# A nanobody against a LysR substrate-binding domain

An arginine, long and positively charged, sits on a helix of our target, the substrate-binding domain of a *Mesorhizobium* LysR family protein. The site around it also takes in a proline-containing loop and a short stretch of strand.

The target sequence: MSAALYEHLPHLLSRLRETYPDIHPKLIEVSTNEQIAALSRSEIDIGFVHPPLGTDERLDIHGYPAEDLIAVLPDDRHTHGVTLTDIARHGLIMFPAVQGPALHARIMDTFTRAGLEVRIVQEATRALTMLSLVAAGFGAALLPRSTQRLVFQGVRYAAIADVSLPAWPLAVIAKRRPRPAIVDSVWKLLEARSDVS

The starting nanobody: QVKLQESGGGLVQPGESLTLSCAVSVRGLRIYYLGWYRQAPGKQREMVASIDSDGYPYYLDSVKGRFTVSRDNTKNTVKLQMNSLKPEDTAIYYCNAEAFEGSTYKPYWGQGTQVTVSS

Folding the sequences together gives this model.
Amino acid sequence: MSAALYEHLPHLLSRLRETYPDIHPKLIEVSTNEQIAALSRSEIDIGFVHPPLGTDERLDIHGYPAEDLIAVLPDDRHTHGVTLTDIARHGLIMFPAVQGPALHARIMDTFTRAGLEVRIVQEATRALTMLSLVAAGFGAALLPRSTQRLVFQGVRYAAIADVSLPAWPLAVIAKRRPRPAIVDSVWKLLEARSDVS
Amino acid sequence: QVKLQESGGGLVQPGESLTLSCAVSVRGLRIYYLGWYRQAPGKQREMVASIDSDGYPYYLDSVKGRFTVSRDNTKNTVKLQMNSLKPEDTAIYYCNAEAFEGSTYKPYWGQGTQVTVSS
């Protein structure tokens, strides 16, 4: 699950269309660990990843401000924020632990520290799948705040009123030089966006 | 000016304990994760334990209940208490910090310390 899809990637793709209209980027949606492996095999040129990275690969890495999580619930036409108790009552739609073991454990511990038992009612790897499950009434999800950019019938987005959840760190990675000049150009565009917090 | 210095590795018998320690010298960094990775010959490096800025620990399933990670911000150290060691725990153990300097994110590594559990 990558926050980059909803904020950083649209900006990048727009700039590439304007500046390099003959470049045809290929987009692959895979986990942080899979991206690091794919970079080392030169199967991708740029990755958007969620720390911790834990890699000994020689990479250029640029971090973005960490993104808060927001609740996604079945649309009940309310507009107020929600509590962890409300989320736990719905049951949780969650990404598989293997895709982000540290963040997964931290999220689950937030419920435990609040004295709550939360059931993972479904696992999903993609935001659209999670939104579909929420809209169908399977449970609630915790997603990066930028997911709100995606208008999806049958869900509502709500701030979490009673606790601070872990921020969701985001970084962009590439192999260190030497690398194709276009990759270098893309890297520089991605670095320029990092100053907003 | 970030330096990570491991100590405490060695050769032990199965069932024995070791404490790894890592002195972390940092200036101007916001450490987001601090922890321990290991790498056995011919295997990929794997996260063994980490502790985030709020003090919350994570453990690899195979070490959960046997290993304890702790952080002392006053002394800038991270420790890994390893109990009930098994031959499969034999590896080079690396101290790791992942931190922001401004918007620049970097993993930092120590040089590693060998832990050998005799078979």
């Amino acid at each position: 699950m990558s926050a980059a899809l909803y904020e950083h990637l649209p900006h990048l793709l727009s700039r590439l269309r304007e500046t390099y209209p003959d470049i045809h980027p290929k987009l692959i949606e895979v986990s942080t660990n899979e991206q690091i492996a794919a970079l080392s095999r030169s199967e991708i040129d740029i990755g958007f990843v969620h720390p911790p990275l834990g890699t000994d690969e020689r990479l250029d890495i640029h971090g973005y401000p960490a993104e808060d999580l927001i609740a996604v619930l079945p649309d009940d036409r309310h507009t107020h924020g929600v509590t962890l108790t409300d989320i736990a009552r719905h049951g949780l739609i969650m990404f598989p632990a293997v895709q982000g073991p540290a963040l997964h454990a931290r999220i689950m511990d937030t419920f435990t520290r609040a004295g709550l038992e939360v059931r993972i009612v479904q696992e999903a790897t993609r935001a659209l799948t999670m939104l579909s499950l929420v809209a169908a009434g399977f449970g609630a999800a915790l997603l990066p705040r930028s997911t709100q950019r995606l208008v999806f019938q049958g869900v509502r987005y709500a701030a979490i009123a009673d606790v601070s959840l872990p921020a969701w760190p985001l970084a962009v990675i590439a192999k260190r030089r030497p690398r194709p000049a276009i990759v270098d150009s893309v890297w520089k565009l991605l670095e320029a966006r990092s100053d907003v917090s | 000016q970030v330096k990570l210095q491991e100590s405490g590795g060695g050769l032990v018998q199965p069932g024995e304990s070791l404490t790894l320690s890592c002195a972390v010298s940092v200036r101007g960094l916001r450490i987001y994760y601090l922890g321990w990775y290991r790498q056995a010959p011919g295997k990929q490096r794997e996260m063994v334990a980490s502790i985030d800025s709020d003090g919350y620990p994570y453990y690899l399933d195979s070490v959960k209940g046997r290993f304890t990670v702790s952080r002392d911000n006053t002394k800038n150290t991270v420790k890994l208490q390893m109990n009930s060691l098994k031959p499969e725990d034999t590896a080079i153990y690396y101290c790791n910090a992942e931190a922001f300097e401004g918007s620049t994110y970097k993993p930092y590594w120590g040089q590693g310390t060998q832990v050998t559990v005799s078979s």

Every structure and change in binding that we will discuss was predicted, and none was measured. Residues are numbered sequentially along each chain, without an antibody scheme. Each mutant was built on, and compared with, the best design so far, which we will call the reference.

## 1. Y33R

We began with the binder's Tyr33 in CDR1, whose contacts were unknown because the starting nanobody could not be placed reliably. The predicted consequence of Y33R was weakened binding. The mutant could not be placed either, so no structural explanation was available.

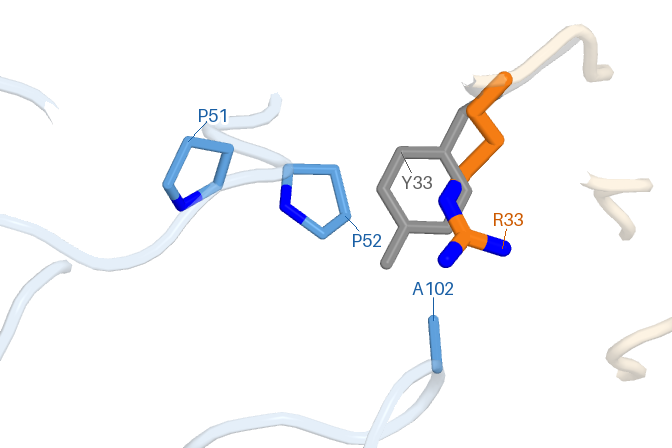
Y33R near target Pro51, Pro52 and Ala102, with the old side chain gray, the new one orange and target residues blue. In every panel, a dashed line is a polar contact in that particular model; only those that persist from model to model count as bonds in the text.

## 2. Y56F/Y105T

This mutant changed binder tyrosines in CDR2 and CDR3, neither with known contacts. Under Y56F/Y105T, interaction with the target was predicted to be disfavoured. The binding mode remained uncertain, and the two effects could not be separated.

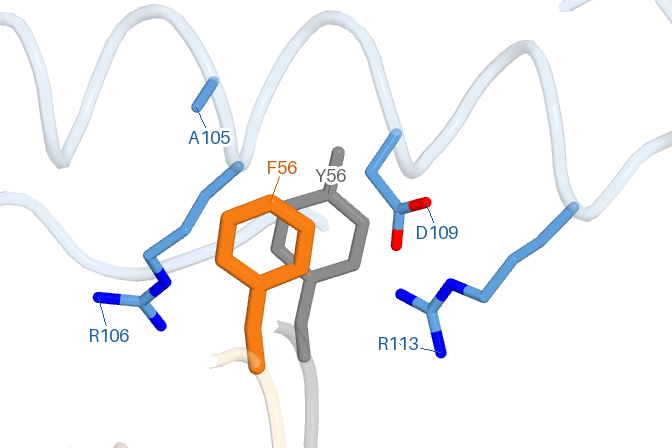
Y56F near target Ala105, Arg106, Asp109 and Arg113.

## 3. F100W

Now consider F100W, which enlarged an aromatic residue in the binder's CDR3, again with no known partners. It improved predicted binding greatly and became the reference. A credible complex emerged, with Trp100 against the target's Pro51 and Ile61. The broader indole ring probably covered this nonpolar patch well enough to settle the nanobody.

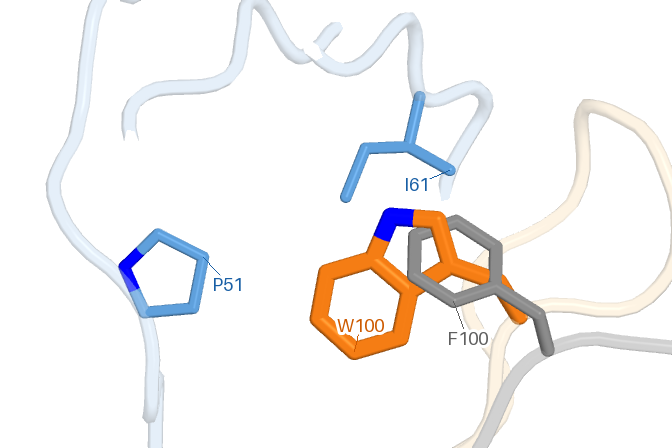
F100W with target Pro51 and Ile61, the old binder laid onto the new pose.

## 4. W100V/Y105I

Here both Trp100 and Tyr105 of the binder became branched aliphatic residues. Tyr105 had rested on the target's Leu53, Thr55, Leu59 and Ile61, making a backbone hydrogen bond with Leu59. For this mutant, predicted affinity fell steeply relative to the reference. The complex lost its definition, suggesting that hydrophobicity without the large rings was insufficient.

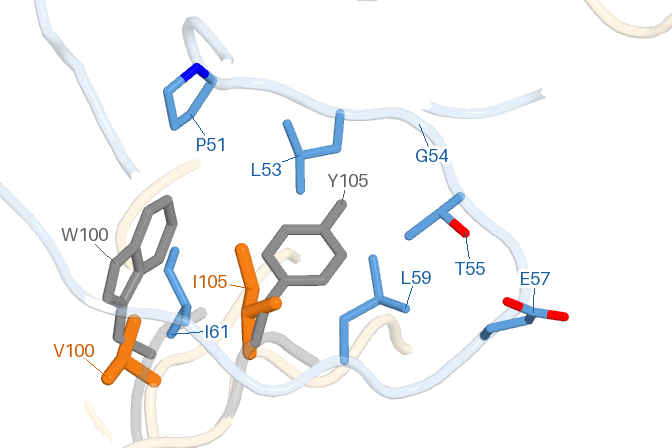
W100V/Y105I near target Pro51, Leu53, Thr55, Leu59 and Ile61.

## 5. P107K

The binder's Pro107, in CDR3, lay along the target loop from Thr55 to Arg58. Following P107K, the modelled complex showed severely impaired binding. No dependable placement remained. Despite the loop's acidic residues, a long, charged lysine may have fitted this close contact poorly.

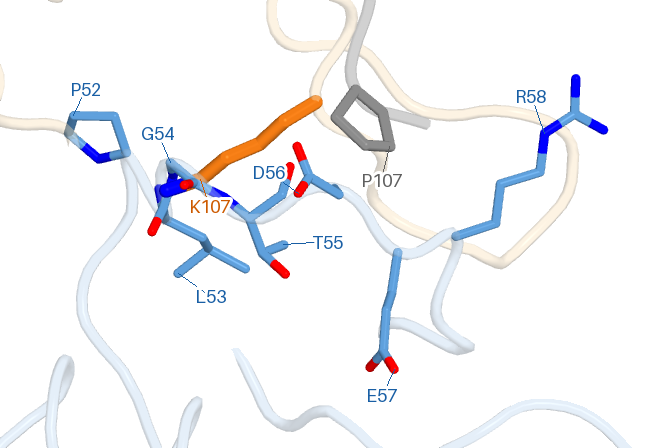
P107K near target Thr55 through Arg58, the mutant laid onto the earlier design's pose.

## 6. Y33N/Y56V

The binder's Tyr33 had covered target Pro51 and Pro52, while its Tyr56 leaned on target Arg106 and Arg113. The computed consequence of Y33N/Y56V was much weaker binding. The nanobody no longer had a clear position. Aromatic faces suit both prolines and arginines, so either loss could have been responsible.

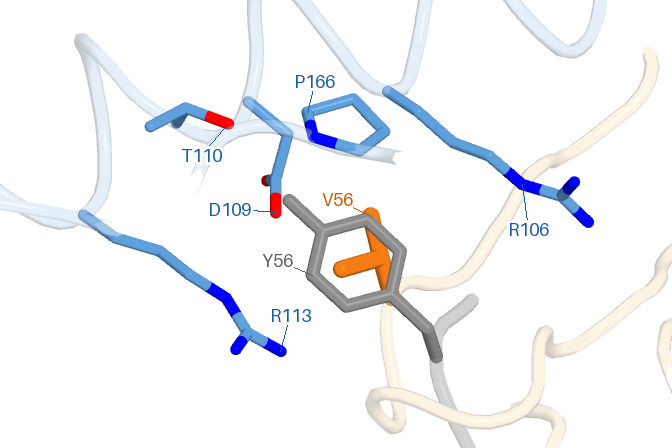
Y56V near target Arg106, Asp109 and Arg113.

## 7. D52N/Y56R/P57E

In the binder's CDR2, Asp52 formed a salt bridge with target Arg106, Tyr56 lay against that arginine and Arg113, and Pro57 grazed target Asp109. Under D52N/Y56R/P57E, interaction was predicted to be strongly disfavoured. The model gave no trustworthy arrangement. Plausibly, removing an acid and placing like charges together destabilised the contact with the helix.

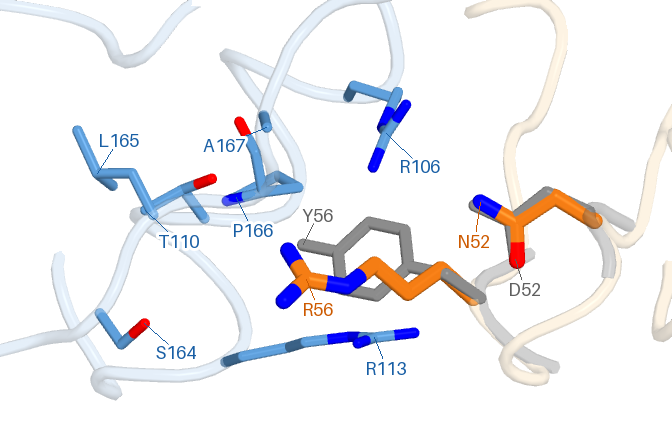
D52N/Y56R near target Arg106, Thr110 and Arg113, the mutant laid onto the earlier design's pose.

## 8. Y58F/P107V

Consider next Y58F/P107V. The binder's Tyr58, in CDR2, touched target Ala102 and Arg106 and hydrogen-bonded to the latter, while its Pro107 lined the target loop. The pair improved predicted binding and gave us a new reference.

The nanobody shifted. Phe58 nestled against target Pro52, Pro101 and Ala102, while Val107 only brushed target Thr55 and Ile61. The binder's Asp54 gained a salt bridge to target Arg106, its Tyr32 reached target Pro169, and its Trp100 left target Ile61 and met Gly63. Some backbone hydrogen bonds were lost. Dropping the hydroxyl may have let the ring enter a nonpolar hollow, though neither substitution was tested alone.

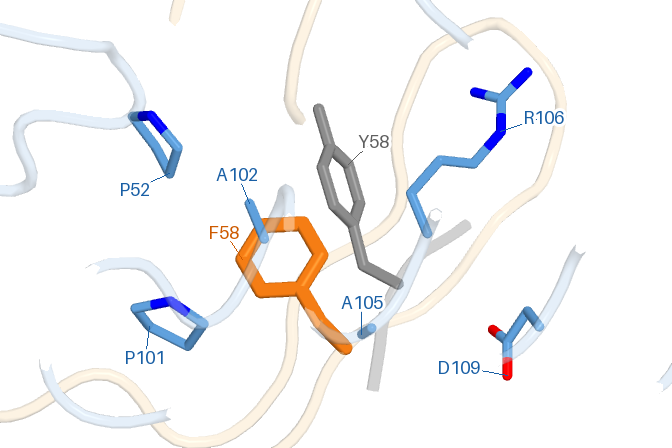
Y58F with target Pro52, Pro101, Ala102 and Arg106.

## 9. Y32E/G55D/Y56F

The binder's Tyr32 rested on target Pro169, its Gly55 skimmed target Arg113, and its Tyr56 touched target Arg106, Asp109 and Arg113. For Y32E/G55D/Y56F, predicted affinity rose, and all three substitutions were carried forward.

Neither new acid held a lasting contact. Phe56 lay along the target's Ala105, Arg106 and Asp109. The binder's Tyr105 gained a backbone hydrogen bond with target Ile61, and its Trp109 met target Asp56. A closer fit to the helix may have helped, but Y56F had also appeared in the unsuccessful second mutant, and we cannot credit it alone.

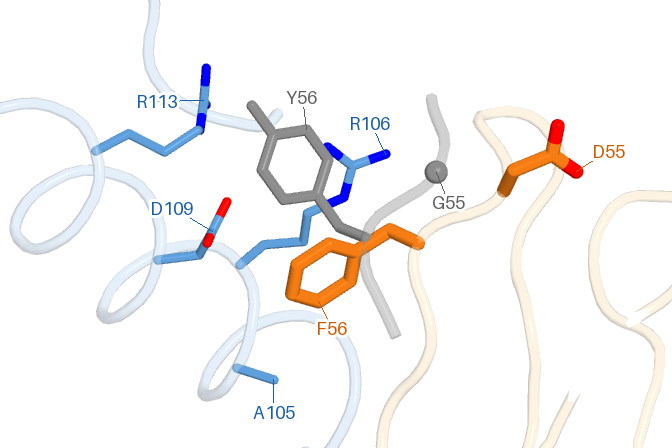
G55D/Y56F near target Ala105, Arg106, Asp109 and Arg113.

## 10. D54Y

The binder's Asp54 was paired with target Arg106 in a salt bridge. Following D54Y, the complex showed greatly impaired binding in the prediction. The tyrosine still touched the arginine, but evidently could not replace the attraction of a negative charge.

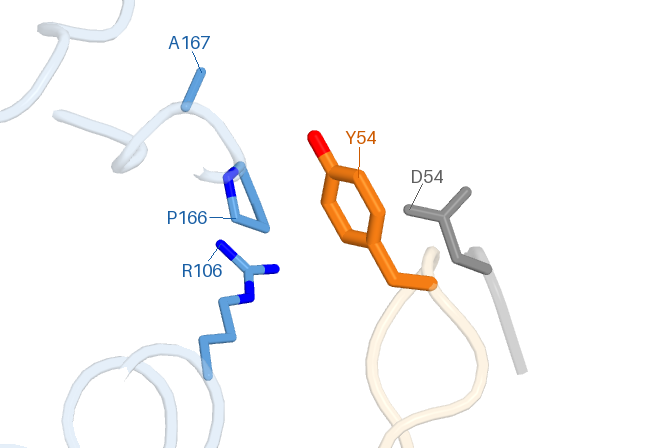
D54Y with target Arg106, Pro166 and Ala167.

## 11. D54S/F58Y

This mutant replaced the same aspartate and restored the hydroxyl to binder Phe58, which sat against target Pro52, Pro101 and Ala102. The expected consequence was weakened binding. Ser54 hardly reached target Arg106, and Tyr58 moved off the prolines to lie on target Ala102, Ala105 and Arg106. Both the lost salt bridge and the displaced ring probably mattered.

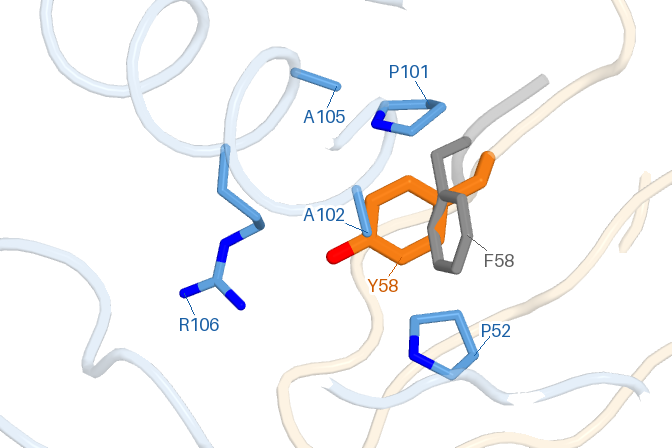
F58Y with target Pro52, Pro101, Ala102, Ala105 and Arg106.

## 12. F56Q/F58M/Y105L

Three binder rings were replaced together: Phe56 on the target helix, Phe58 by the prolines, and Tyr105 on target Pro51, Leu53 and Ile61. Under this mutant, interaction was computed to be heavily disfavoured. Leu105 kept the tyrosine's partners and backbone bond, whereas Gln56 lost target Ala105 and Met58 lost target Pro52. That hinted at CDR2 as the cause, without isolating it.

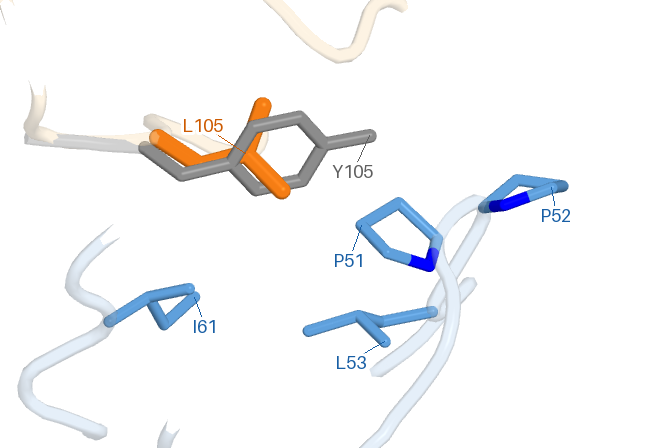
Y105L with target Pro51, Pro52, Leu53 and Ile61.

## 13. Y33R/F56Y

Consider Y33R/F56Y, which altered binder Tyr33, over target Pro51 and Pro52, and binder Phe56, along target Ala105, Arg106 and Asp109. It worsened predicted binding. Arg33 kept only Pro52, and Tyr56 lay against target Arg106 and Arg113. The binder's Phe58 also slipped off target Pro52, so poorer coverage of the prolines was a likely contributor.

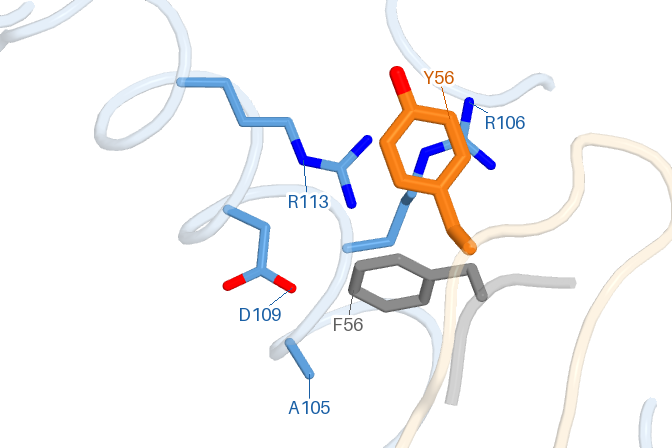
F56Y with target Ala105, Arg106, Asp109 and Arg113.

## 14. D54S/F56Y/E98R

Alongside the binder's salt-bridging Asp54 and helix-facing Phe56, this mutant changed Glu98 in CDR3. That glutamate touched target Pro52 and Leu53 and hydrogen-bonded to the backbone of target Leu53 and Gly54. For this combination, modelled affinity fell sharply. No convincing complex remained. Arginine cannot accept hydrogen bonds as a carboxylate does, which may have compounded the loss of the salt bridge.

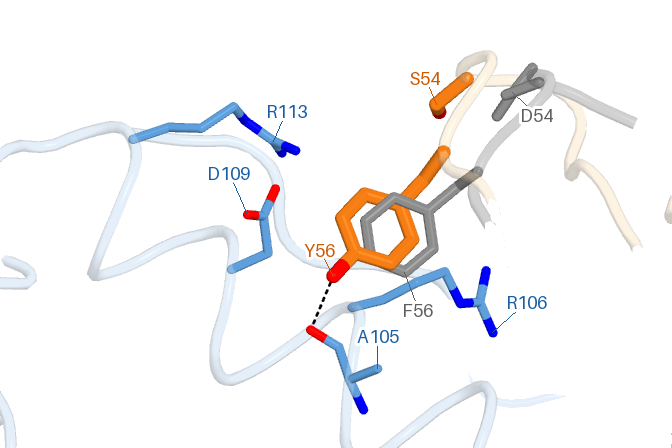
D54S/F56Y near target Ala105, Arg106, Asp109 and Arg113.

## 15. D54N/S103R

Binder Asp54 engaged target Arg106, while binder Ser103, in CDR3, made a backbone hydrogen bond with target Gly63. Following D54N/S103R, the predicted complex showed impaired binding. Arg103 kept that bond and added contact with target His62, but the nanobody moved. Asn54 bonded to the backbone of target Leu165, and binder Asp52 also lost its salt bridge. Leaving Arg106 without acidic partners probably outweighed the gains.

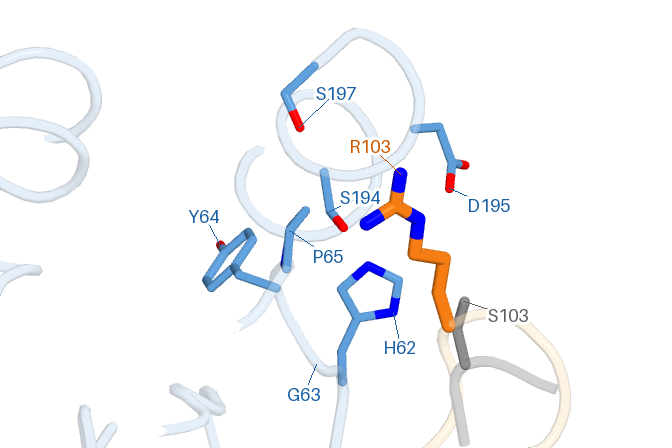
S103R with target His62, Gly63 and Tyr64.

## 16. F56L

Here only the binder's Phe56 changed, the ring lying along target Ala105, Arg106 and Asp109. The predicted consequence of F56L was greatly weakened binding. Leucine touched only target Arg113, and the binder's Met47 and Phe58 lost target Pro101 and Pro52, respectively. A flat ring seemed necessary both to cover the helix and to hold its neighbours in place.

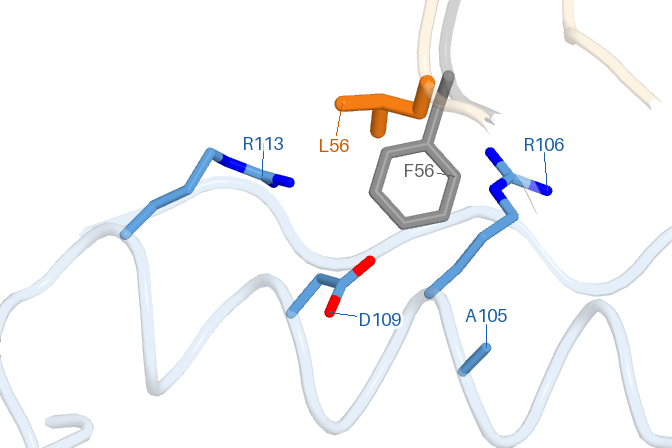
F56L with target Ala105, Arg106, Asp109 and Arg113.

## What this target wants

The best design was the ninth mutant, carrying Y32E/G55D/Y56F/Y58F/F100W/P107V. It was predicted to bind far better than the start, with a confidently modelled interface.

Its sequence: QVKLQESGGGLVQPGESLTLSCAVSVRGLRIEYLGWYRQAPGKQREMVASIDSDDFPFYLDSVKGRFTVSRDNTKNTVKLQMNSLKPEDTAIYYCNAEAWEGSTYKVYWGQGTQVTVSS

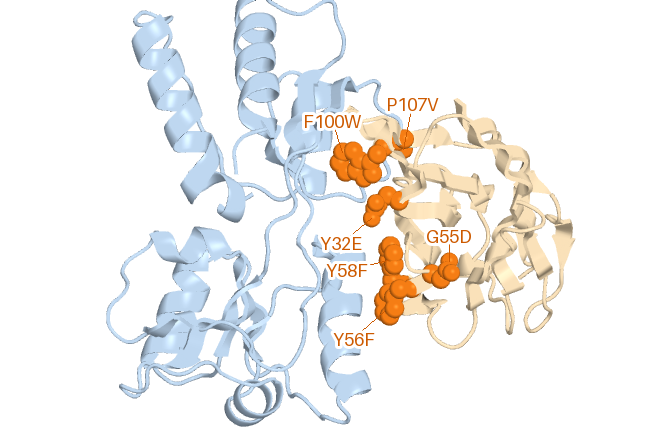
The final complex, with the target pale blue, the binder pale orange and side chains that differ from the start as orange spheres.

At the target's helix, the predictions favoured binder aspartates at 52 and 54 flanking target Arg106, and an aromatic ring, best seen with phenylalanine, at binder position 56. Single substitutions supported Asp54 and Phe56 directly. Around the target's Pro51, Pro52 and Pro101, they favoured the binder's Tyr33 and Phe58, although that evidence came mostly from combined substitutions.

Along the target's loop and strand, the favoured binder had a large tryptophan at 100, a hydrophobic Tyr105, and Glu98 bonded to the loop backbone. Its Ser103 and Tyr105 paired through their backbones with target Gly63 and Ile61. Framework residues completed the interface: binder Arg45 formed a salt bridge with target Asp56, Tyr37 and Trp109 lay on the same loop, and Met47 met target Pro101.

The predictions argued against neutralising the acids facing target Arg106, trading the binder's interface rings for smaller or flexible side chains, and placing positive charge at binder position 33 or 107 or, on less direct evidence, 56 or 98.